User: What surface does this nanobody cover on its target, a pilus formation protein N-terminal domain-containing protein from Prevotellaceae?

Target: MKRMNLSKWTISLLCVCFISLTSCDKTDFDAKERQEMKRKESEKKKQEEEKKKQEEEKKKKEEEEKKKQEEEKKKQEEEKKKKEEEEKKRREEEERKKTQLILDPSTLTLSPIEAKNVYIKNGTAPYEVNALDKKIALITLHNDRNFFVVTGGYSGETEIVVTDKNKKTAKITVKVKGQKLSALKFSKASVGLSVGQMEKVNIQSGAYPYKASAEDNNIVKVDVSDATITIKALKIGTTVINVSDRDGRKGRISVTVTK

Starting nanobody: QVQLVESGGGMVQPGGSLRLSCAASGFTFSDSVMSWVRRAPGKGPEWVSLINNKSTEILYADSVKGRFTISRDNAKNTLYLQMNSLKPEDTALYYCARIDTVERPRTYWGQGTQVTVSS

Backbone model:
């Protein structure tokens, strides 16, 4: 299907009709003079239009060149700023490396009697290597090889401080894992007593030291020594003994006192 | 071949004493950190004591401090645990452990020796 544009056809028909009505001049001299004037006016308009087009093209090219130069200047400024920022970061990193001891790794997690090494960088032997809590971490220093070995002891957390010959220092945090947090296990989960009797319950899990207390200390007296809970029945009733360890593990012992 | 052989366990009454030994072979004993670890019935492993290669740093668990003494004889490649004032709570299988203190540390275990404290 060919679609014809009605607006273009309508314009063309109107132009043809107006041209036909203007050619009825009776004298040859006047007709030639008017025809020549129309030709000169048409040429002048064409030259002016071409000049305007050339000026518009020139202005457009100048504006495009200005935009390109501005974009290039902005790009150069961005590259310069990026280069300066990268150089500043490099200088800061280089200065940090020159003046600071580095420990690799900077943190450790261990199980008891598990051992891992720590490398000492950017320092001068001999080193001093000391744990703040020696019960948690035992240190074996290899001065001539710039590393030390940390062996886990007690569960807990401590820092190890490394000092070089020139008194530069660094720290590493060491965590020694305890048992996974679960309820404390006991030799008995419940205890039945007569008034005046004593019973012992062993704590079978967790980490020393332990704490134990009765919810109602009028019914029982509770004492803990090492991993043994001693329960003395004072009064008829029921109560609960709450037990906790060093690492926050908890357990409960039910106590019933009868006559 | 790392070998750790414990001995000196047995039965003893509360308040008694035992001396455990651990004969070591297949490694340079004088370069190792050594440890005693115990496992009581129904419990996970419990660290007892650590001793460095020169016996200059010695660590004890609070439950044994003042009652147990770790020592070593580097000439005999032997680790010791003197256990005094024994309690029923000390009943356990006692393992000797070697902690390799070289650049890639590893822990090696013996088979254990049984200690039983009962009246």
């Amino acid at each position: 299907m060919k679609r014809m544009n009605l607006s273009k056809w309508t314009i063309s028909l109107l132009c043809v009709c107006f041209i036909s009505l203007t050619s009825c001049d009776k004298t040859d001299f006047d007709a030639k003079e008017r025809q020549e004037m129309k030709r000169k006016e048409s040429e002048k308009k064409k030259q002016e239009e071409e000049k305007k087009k050339q000026e518009e093209e020139k202005k457009k090219k100048e504006e495009e060149e200005k935009k390109k130069q501005e974009e290039e200047k902005k790009k150069q400024e961005e590259e310069k700023k990026k280069k300066e920022e990268e150089e500043k970061k490099r200088r800061e990193e280089e200065e940090r490396k020159k003046t600071q001891l580095i420990l690799d790794p900077s943190t450790l997690t261990l199980s008891p009697i598990e051992a891992k090494n720590v490398y000492i960088k950017n320092g001068t032997a001999p080193y001093e290597v000391n744990a703040l809590d020696k019960k948690i971490a035992l240190i074996t220093l290899h001065n001539d090889r710039n590393f030390f070995v940390v062996t886990g002891g007690y569960s807990g957390e401590t820092e190890i401080v490394v000092t070089d010959k020139n008194k530069k220092t660094a720290k590493i945090t060491v965590k020694v894992k305890g048992q996974k947090l679960s309820a404390l296990k006991f030799s008995k989960a419940s205890v039945g007593l007569s008034v005046g009797q004593m019973e012992k319950v062993n704590i079978q899990s967790g980490a020393y030291p332990y704490k134990a207390s009765a919810e109602d200390n009028n019914i029982v007296k509770v004492d803990v020594s090492d991993a043994t809970i001693t329960i003395k029945a004072l009064k008829i009733g029921t109560t609960v003994i709450n037990v906790s360890d060093r690492d926050g593990r908890k357990g409960r012992i039910s106590v019933t006192v009868t006559k | 071949q790392v070998q750790l052989v414990e001995s000196g366990g047995g039965m003893v009454q509360p308040g008694g004493s035992l001396r455990l030994s651990c004969a070591a072979s297949g490694f340079t004993f004088s370069d190792s950190v050594m440890s005693w670890v115990r496992r009581a019935p129904g419990k996970g492993p419990e660290w007892v004591s650590l001793i460095n290669n020169k016996s200059t740093e010695i660590l004890y668990a609070d439950s044994v401090k003042g009652r147990f003494t770790i020592s070593r004889d580097n000439a005999k490649n032997t680790l010791y645990l003197q256990m005094n004032s024994l309690k029923p709570e000390d009943t356990a299988l006692y393992y000797c452990a070697r902690i390799d203190t070289v650049e890639r540390p590893r822990t090696y275990w013996g088979q254990g020796t049984q200690v039983t404290v009962s009246s």

Advisor: It covers a face of beta strands, including target Ile113, Leu138, Thr140, Val149 and Thr151, bordered by loops bearing Lys134 and Tyr154. Numbering is sequential along each chain, without an antibody scheme. All structures and binding changes here come from a model's assessment of each variant, not from measurement.

User: What do p.Glu57Gln and p.Thr101Val do to the nanobody?

Advisor: Predicted affinity rises, and this variant becomes the parent. In CDR2, Glu57 only grazes the target, whereas Gln57 rests on target Leu138 and hydrogen-bonds to the Ile139 backbone. In CDR3, Val101 keeps threonine's contacts with target Thr140 and Val149 and its backbone hydrogen bond to His142. The pose shifts, and neither substitution can take sole credit.

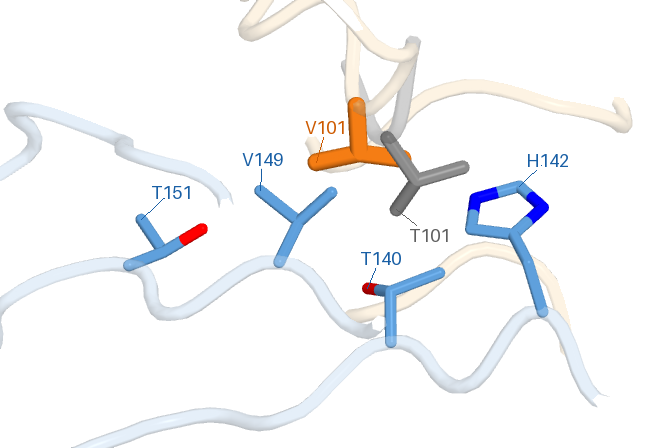
Substitution p.Thr101Val, with the old side chain gray, the new one orange, and target Thr140, His142, Val149 and Thr151 blue. Each close-up shows one of several predicted models, with close polar atoms joined by dashes; some don't hold up in repeat predictions, and the text doesn't count them.

User: What about p.Val101Phe with p.Thr107Phe?

Advisor: Predicted binding is far weaker. The parent's Val101 lies against target Thr140 and Val149, while its Thr107 skims Ile113. The rings may be too bulky, but the model cannot place this variant reliably, so its contacts are unknown.

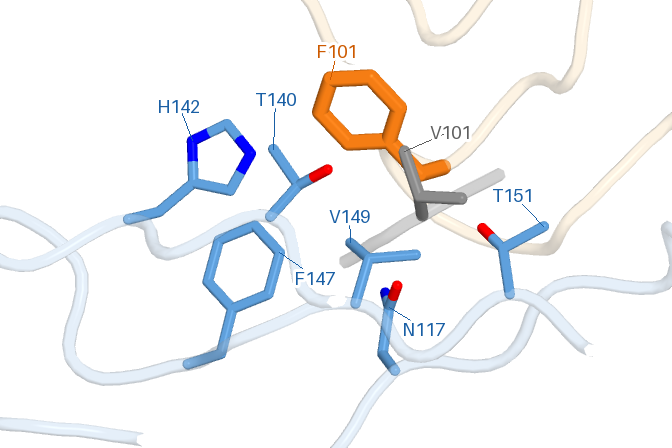
Substitution p.Val101Phe with target Thr140, His142, Phe147 and Val149.

User: And p.Val101Asn?

Advisor: It is expected to reduce affinity sharply. Asn101 holds none of valine's contacts with target Thr140, His142 and Val149, and the nanobody shifts. A short side chain ending in an amide may offer too little nonpolar surface for this patch.

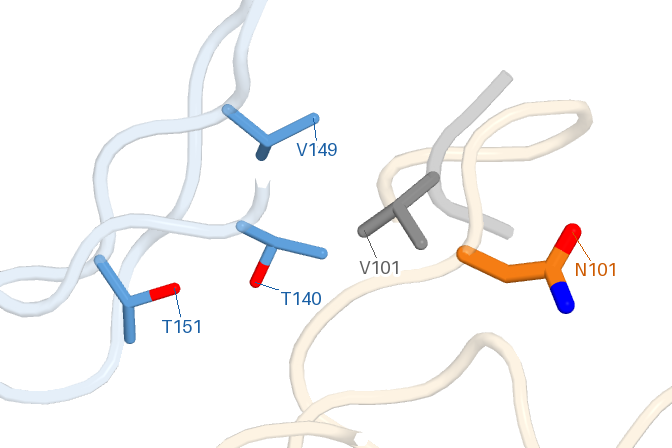
Substitution p.Val101Asn with target Thr140, Val149 and Thr151.

User: How do p.Leu59Phe and p.Ile99Thr fare together?

Advisor: Predicted affinity falls steeply. Phe59 keeps leucine's contacts with target Lys135 and Leu138 and adds Lys134, Gly153 and Tyr154. Binder position 99 trades packing against target Thr151 for a backbone hydrogen bond, and binder Asp62 loses a hydrogen bond to target Tyr154. Wider contact is no guarantee of a gain, though the blame cannot be divided.

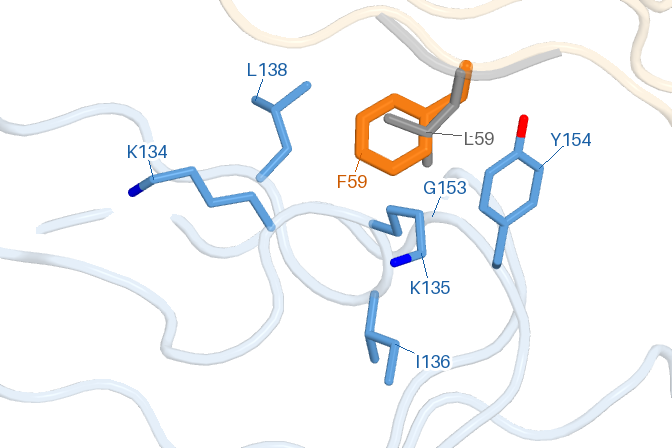
Substitution p.Leu59Phe with target Lys135, Leu138 and Tyr154, the old binder overlaid on the new pose.

User: What happens with p.Val101Gln?

Advisor: This variant is predicted to bind more tightly and becomes the parent. Gln101 retains valine's packing and backbone hydrogen bond while adding hydrogen bonds to target Thr140 and Thr151. One methylene longer than asparagine, glutamine plausibly has enough stem to lie against target Val149 while its amide reaches the threonines.

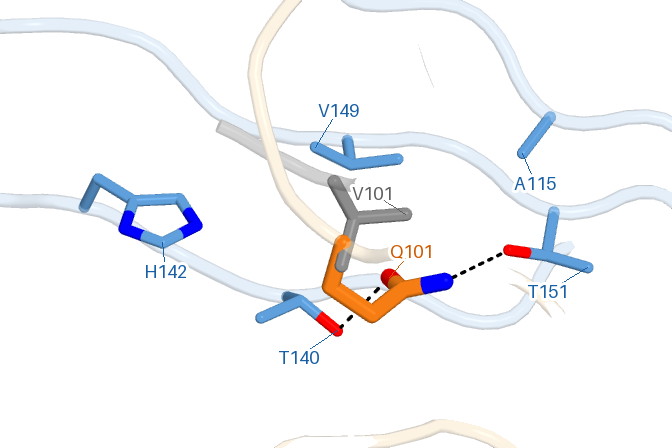
Substitution p.Val101Gln with target Thr140, His142, Val149 and Thr151.

User: And p.Glu103Tyr?

Advisor: It is predicted to be strongly deleterious. Glu103 hydrogen-bonds to target Tyr119 and lies against Tyr119 and Phe147, whereas the new tyrosine only brushes target Asn117 and Tyr119 in a shifted pose. A carboxylate probably suits this edge better, particularly with target Arg145 nearby.

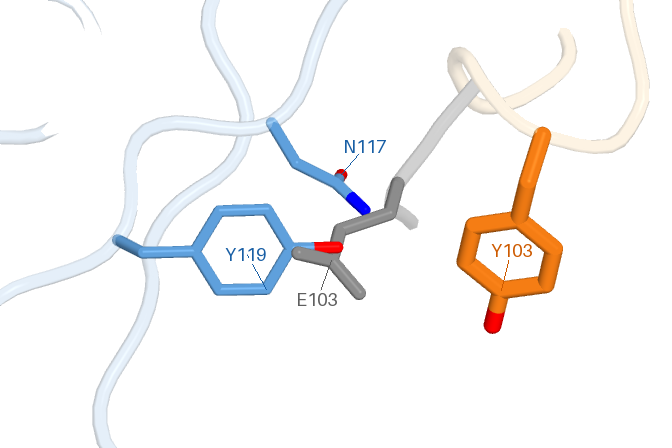
Substitution p.Glu103Tyr with target Asn117 and Tyr119, the old binder overlaid on the new pose.

User: What does p.Ile99Tyr do?

Advisor: Predicted binding is much weaker. Ile99 touches target Ile113, and Tyr99 extends that contact to Glu114 and Ala115. However, the nanobody moves, and its Trp47, Asn52 and Asp62 lose packing against target Gly153, Leu138 and Tyr154, respectively. Accommodating the ring seems to cost the fit elsewhere.

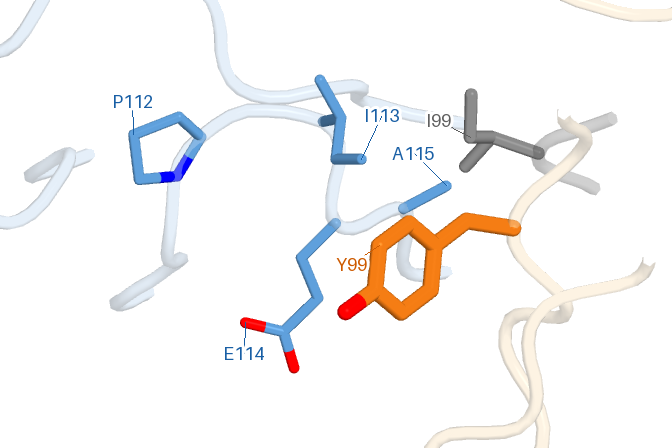
Substitution p.Ile99Tyr with target Ile113, Glu114 and Ala115, the old binder overlaid on the new pose.

User: How about p.Val102Ser?

Advisor: It is predicted to be neutral, and the parent keeps Val102. Both residues hardly reach target Phe147 and Val149, which may explain the tolerance. A backbone hydrogen bond to target Asn117 passes from binder Arg104 to Glu103.

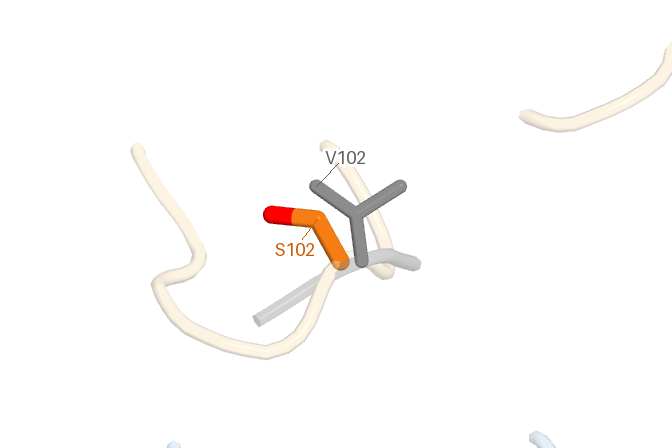
Substitution p.Val102Ser, with no target residue near enough to draw.

User: What of p.Gln57Tyr with p.Gln101Val?

Advisor: The pair is expected to reduce affinity. Tyr57 still meets target Leu138, but now lies against Lys134 and hydrogen-bonds to its backbone instead of that of Ile139. Val101 gives up the hydrogen bonds to target Thr140 and Thr151. That loss probably contributes, given the earlier comparison of valine and glutamine, while tyrosine's own effect is unresolved.

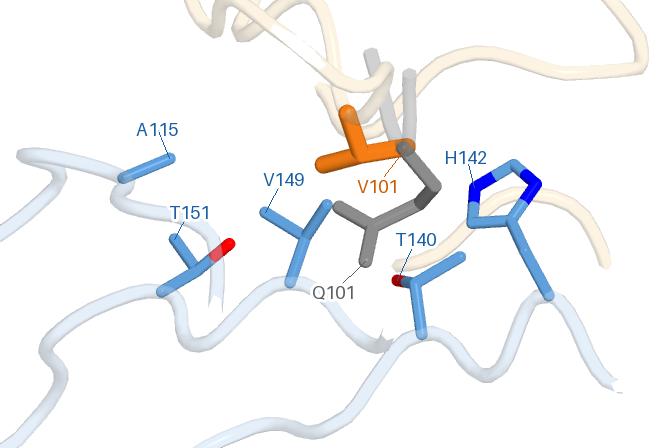
Substitution p.Gln101Val with target Thr140, His142, Val149 and Thr151.

User: And p.Leu59Trp?

Advisor: This variant is predicted to bind more weakly. Leu59 sits against target Lys135 and Leu138, whereas Trp59 lies on Gly153 and Tyr154. Binder Val33 and Asn52 also lose target Leu138, and binder Gln57 loses its hydrogen bond to Ile139, suggesting that the large indole unsettles its neighbours.

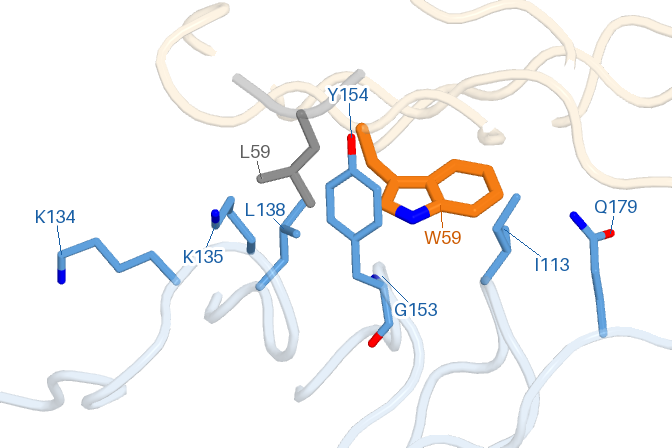
Substitution p.Leu59Trp with target Lys135, Leu138, Gly153 and Tyr154.

User: What follows from p.Leu50Asn plus p.Glu103Val?

Advisor: Predicted affinity falls greatly. The pair removes a leucine that contacts target Ile113 and Thr151 and a glutamate that hydrogen-bonds to target Tyr119. Either loss could matter, but no trustworthy pose emerges to show what replaces them.

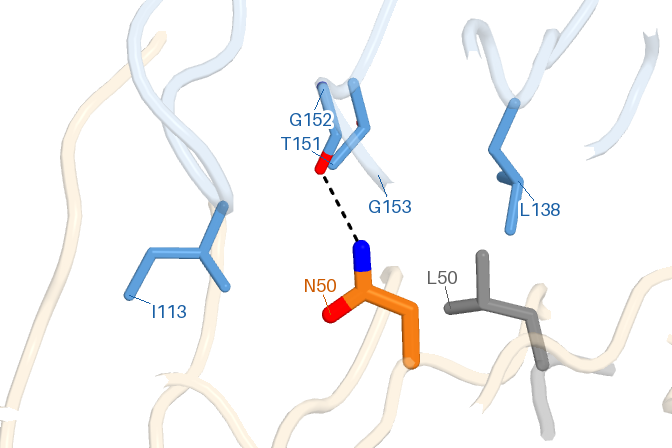
Substitution p.Leu50Asn with target Ile113, Leu138 and Thr151.

User: And p.Leu50Lys alone?

Advisor: It is expected to reduce affinity severely. Lys50 exchanges leucine's packing against target Ile113 and Thr151 for hydrogen bonds to the Pro112 and Gly152 backbones, and the pose changes. Those bonds probably cannot repay the cost of placing a charge in a largely nonpolar patch.

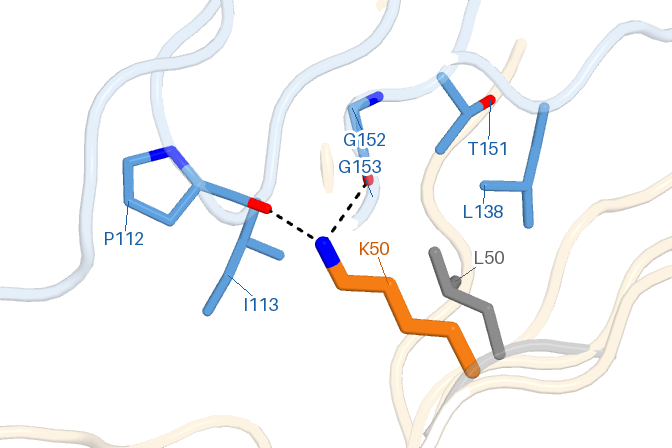
Substitution p.Leu50Lys with target Pro112, Ile113, Thr151 and Gly152.

User: How does p.Asn53Gln fare?

Advisor: Predicted binding is stronger, making this variant the parent. Asn53 has no stable target contact, whereas Gln53 hydrogen-bonds to target Thr140, presumably through its extra reach. Nearby changes may also contribute: binder Leu50 exchanges target Thr151 for Leu138, and binder Gln57 gains a hydrogen bond to the target's Lys134 backbone.

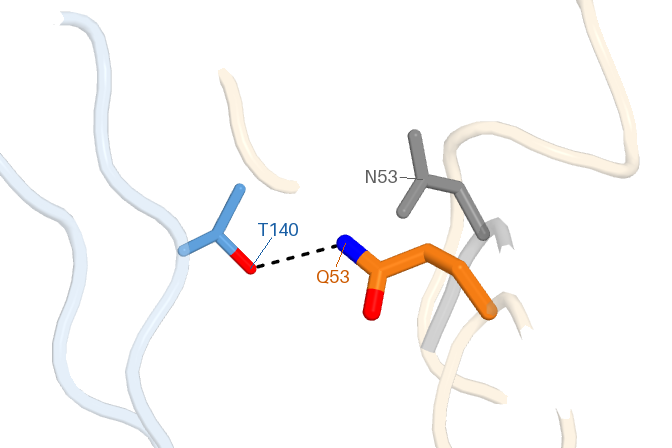
Substitution p.Asn53Gln with target Thr140.

User: What about p.Gln53Asn with p.Pro105Phe?

Advisor: Together they are predicted to be highly deleterious. Asn53 loses the hydrogen bond to target Thr140, and Phe105 finds no lasting contact where proline nestles against target Ala115, Lys116 and Val149. In the shifted pose, binder Gln101 loses its bonds to target Thr140 and His142. Proline may help shape CDR3, but its effect is not isolated.

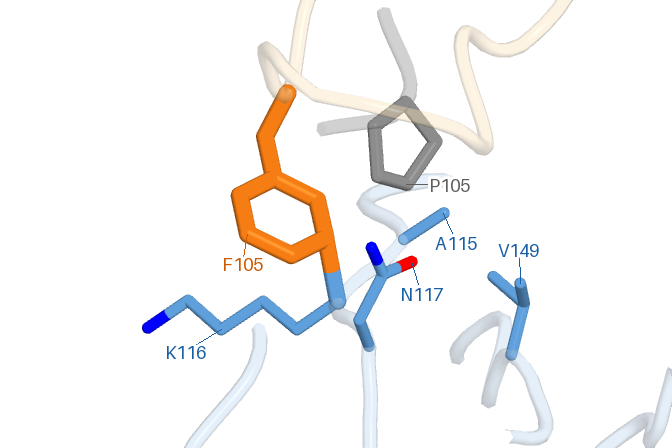
Substitution p.Pro105Phe with target Ala115, Lys116, Asn117 and Val149.

User: And p.Gln53Pro with p.Gln101Val?

Advisor: This variant is predicted to bind far more weakly. Pro53 makes no steady contact, and Val101 keeps only the packing and backbone bond, so the glutamines' hydrogen bonds to target Thr140 and Thr151 disappear as the pose shifts. Proline might also strain CDR2.

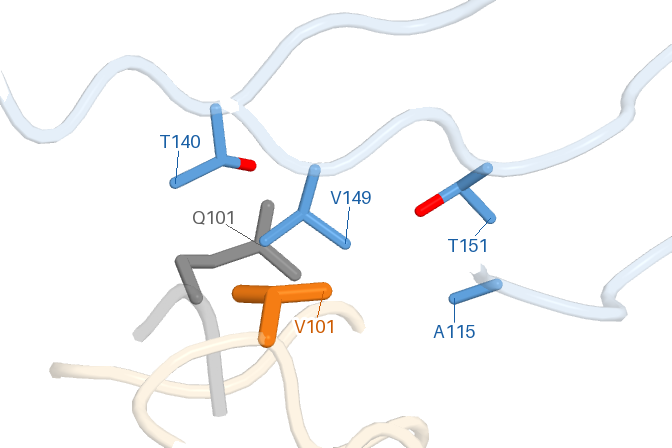
Substitution p.Gln101Val with target Ala115, Thr140, Val149 and Thr151.

User: Which design ranks highest overall?

Advisor: The parent carrying p.Asn53Gln, p.Glu57Gln and p.Thr101Gln is predicted to bind far more tightly than the start, with a confidently modelled interface.

Its sequence: QVQLVESGGGMVQPGGSLRLSCAASGFTFSDSVMSWVRRAPGKGPEWVSLINQKSTQILYADSVKGRFTISRDNAKNTLYLQMNSLKPEDTALYYCARIDQVERPRTYWGQGTQVTVSS

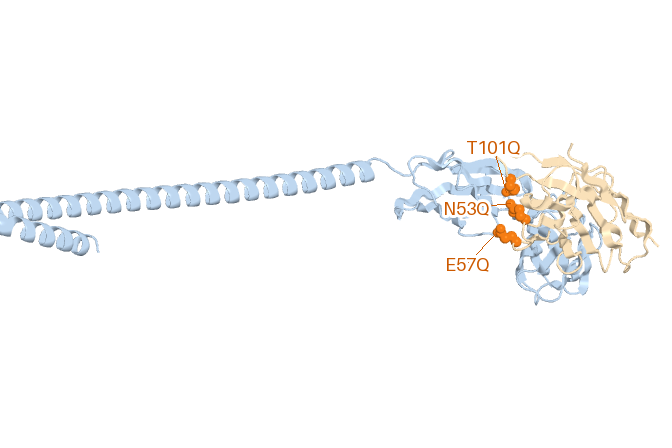
The final complex, with the target pale blue, the binder pale orange and side chains that differ from the start as orange spheres.

User: What does this target want from a binder?

Advisor: The predictions favor glutamines at binder positions 53 and 101, long enough to hydrogen-bond to target Thr140 and, from 101, Thr151. Binder Gln57 reaches the target backbone, although its benefit is never isolated.

They also favor retaining nonpolar contacts: binder Trp47, Leu50, Ile99 and Trp109 around target Ile113, binder Leu59 against target Lys135 and Tyr154, and binder Pro105 against target Ala115 and Val149. The tryptophans are supported by contacts alone. At the edge, binder Glu103 hydrogen-bonds to target Tyr119 and forms a salt bridge with Arg145, while binder position 102 tolerates serine.

The predictions argue against lysine at binder position 50, asparagine at 101, and large aromatic rings at 59, 99 or 103, even where these add contacts of their own.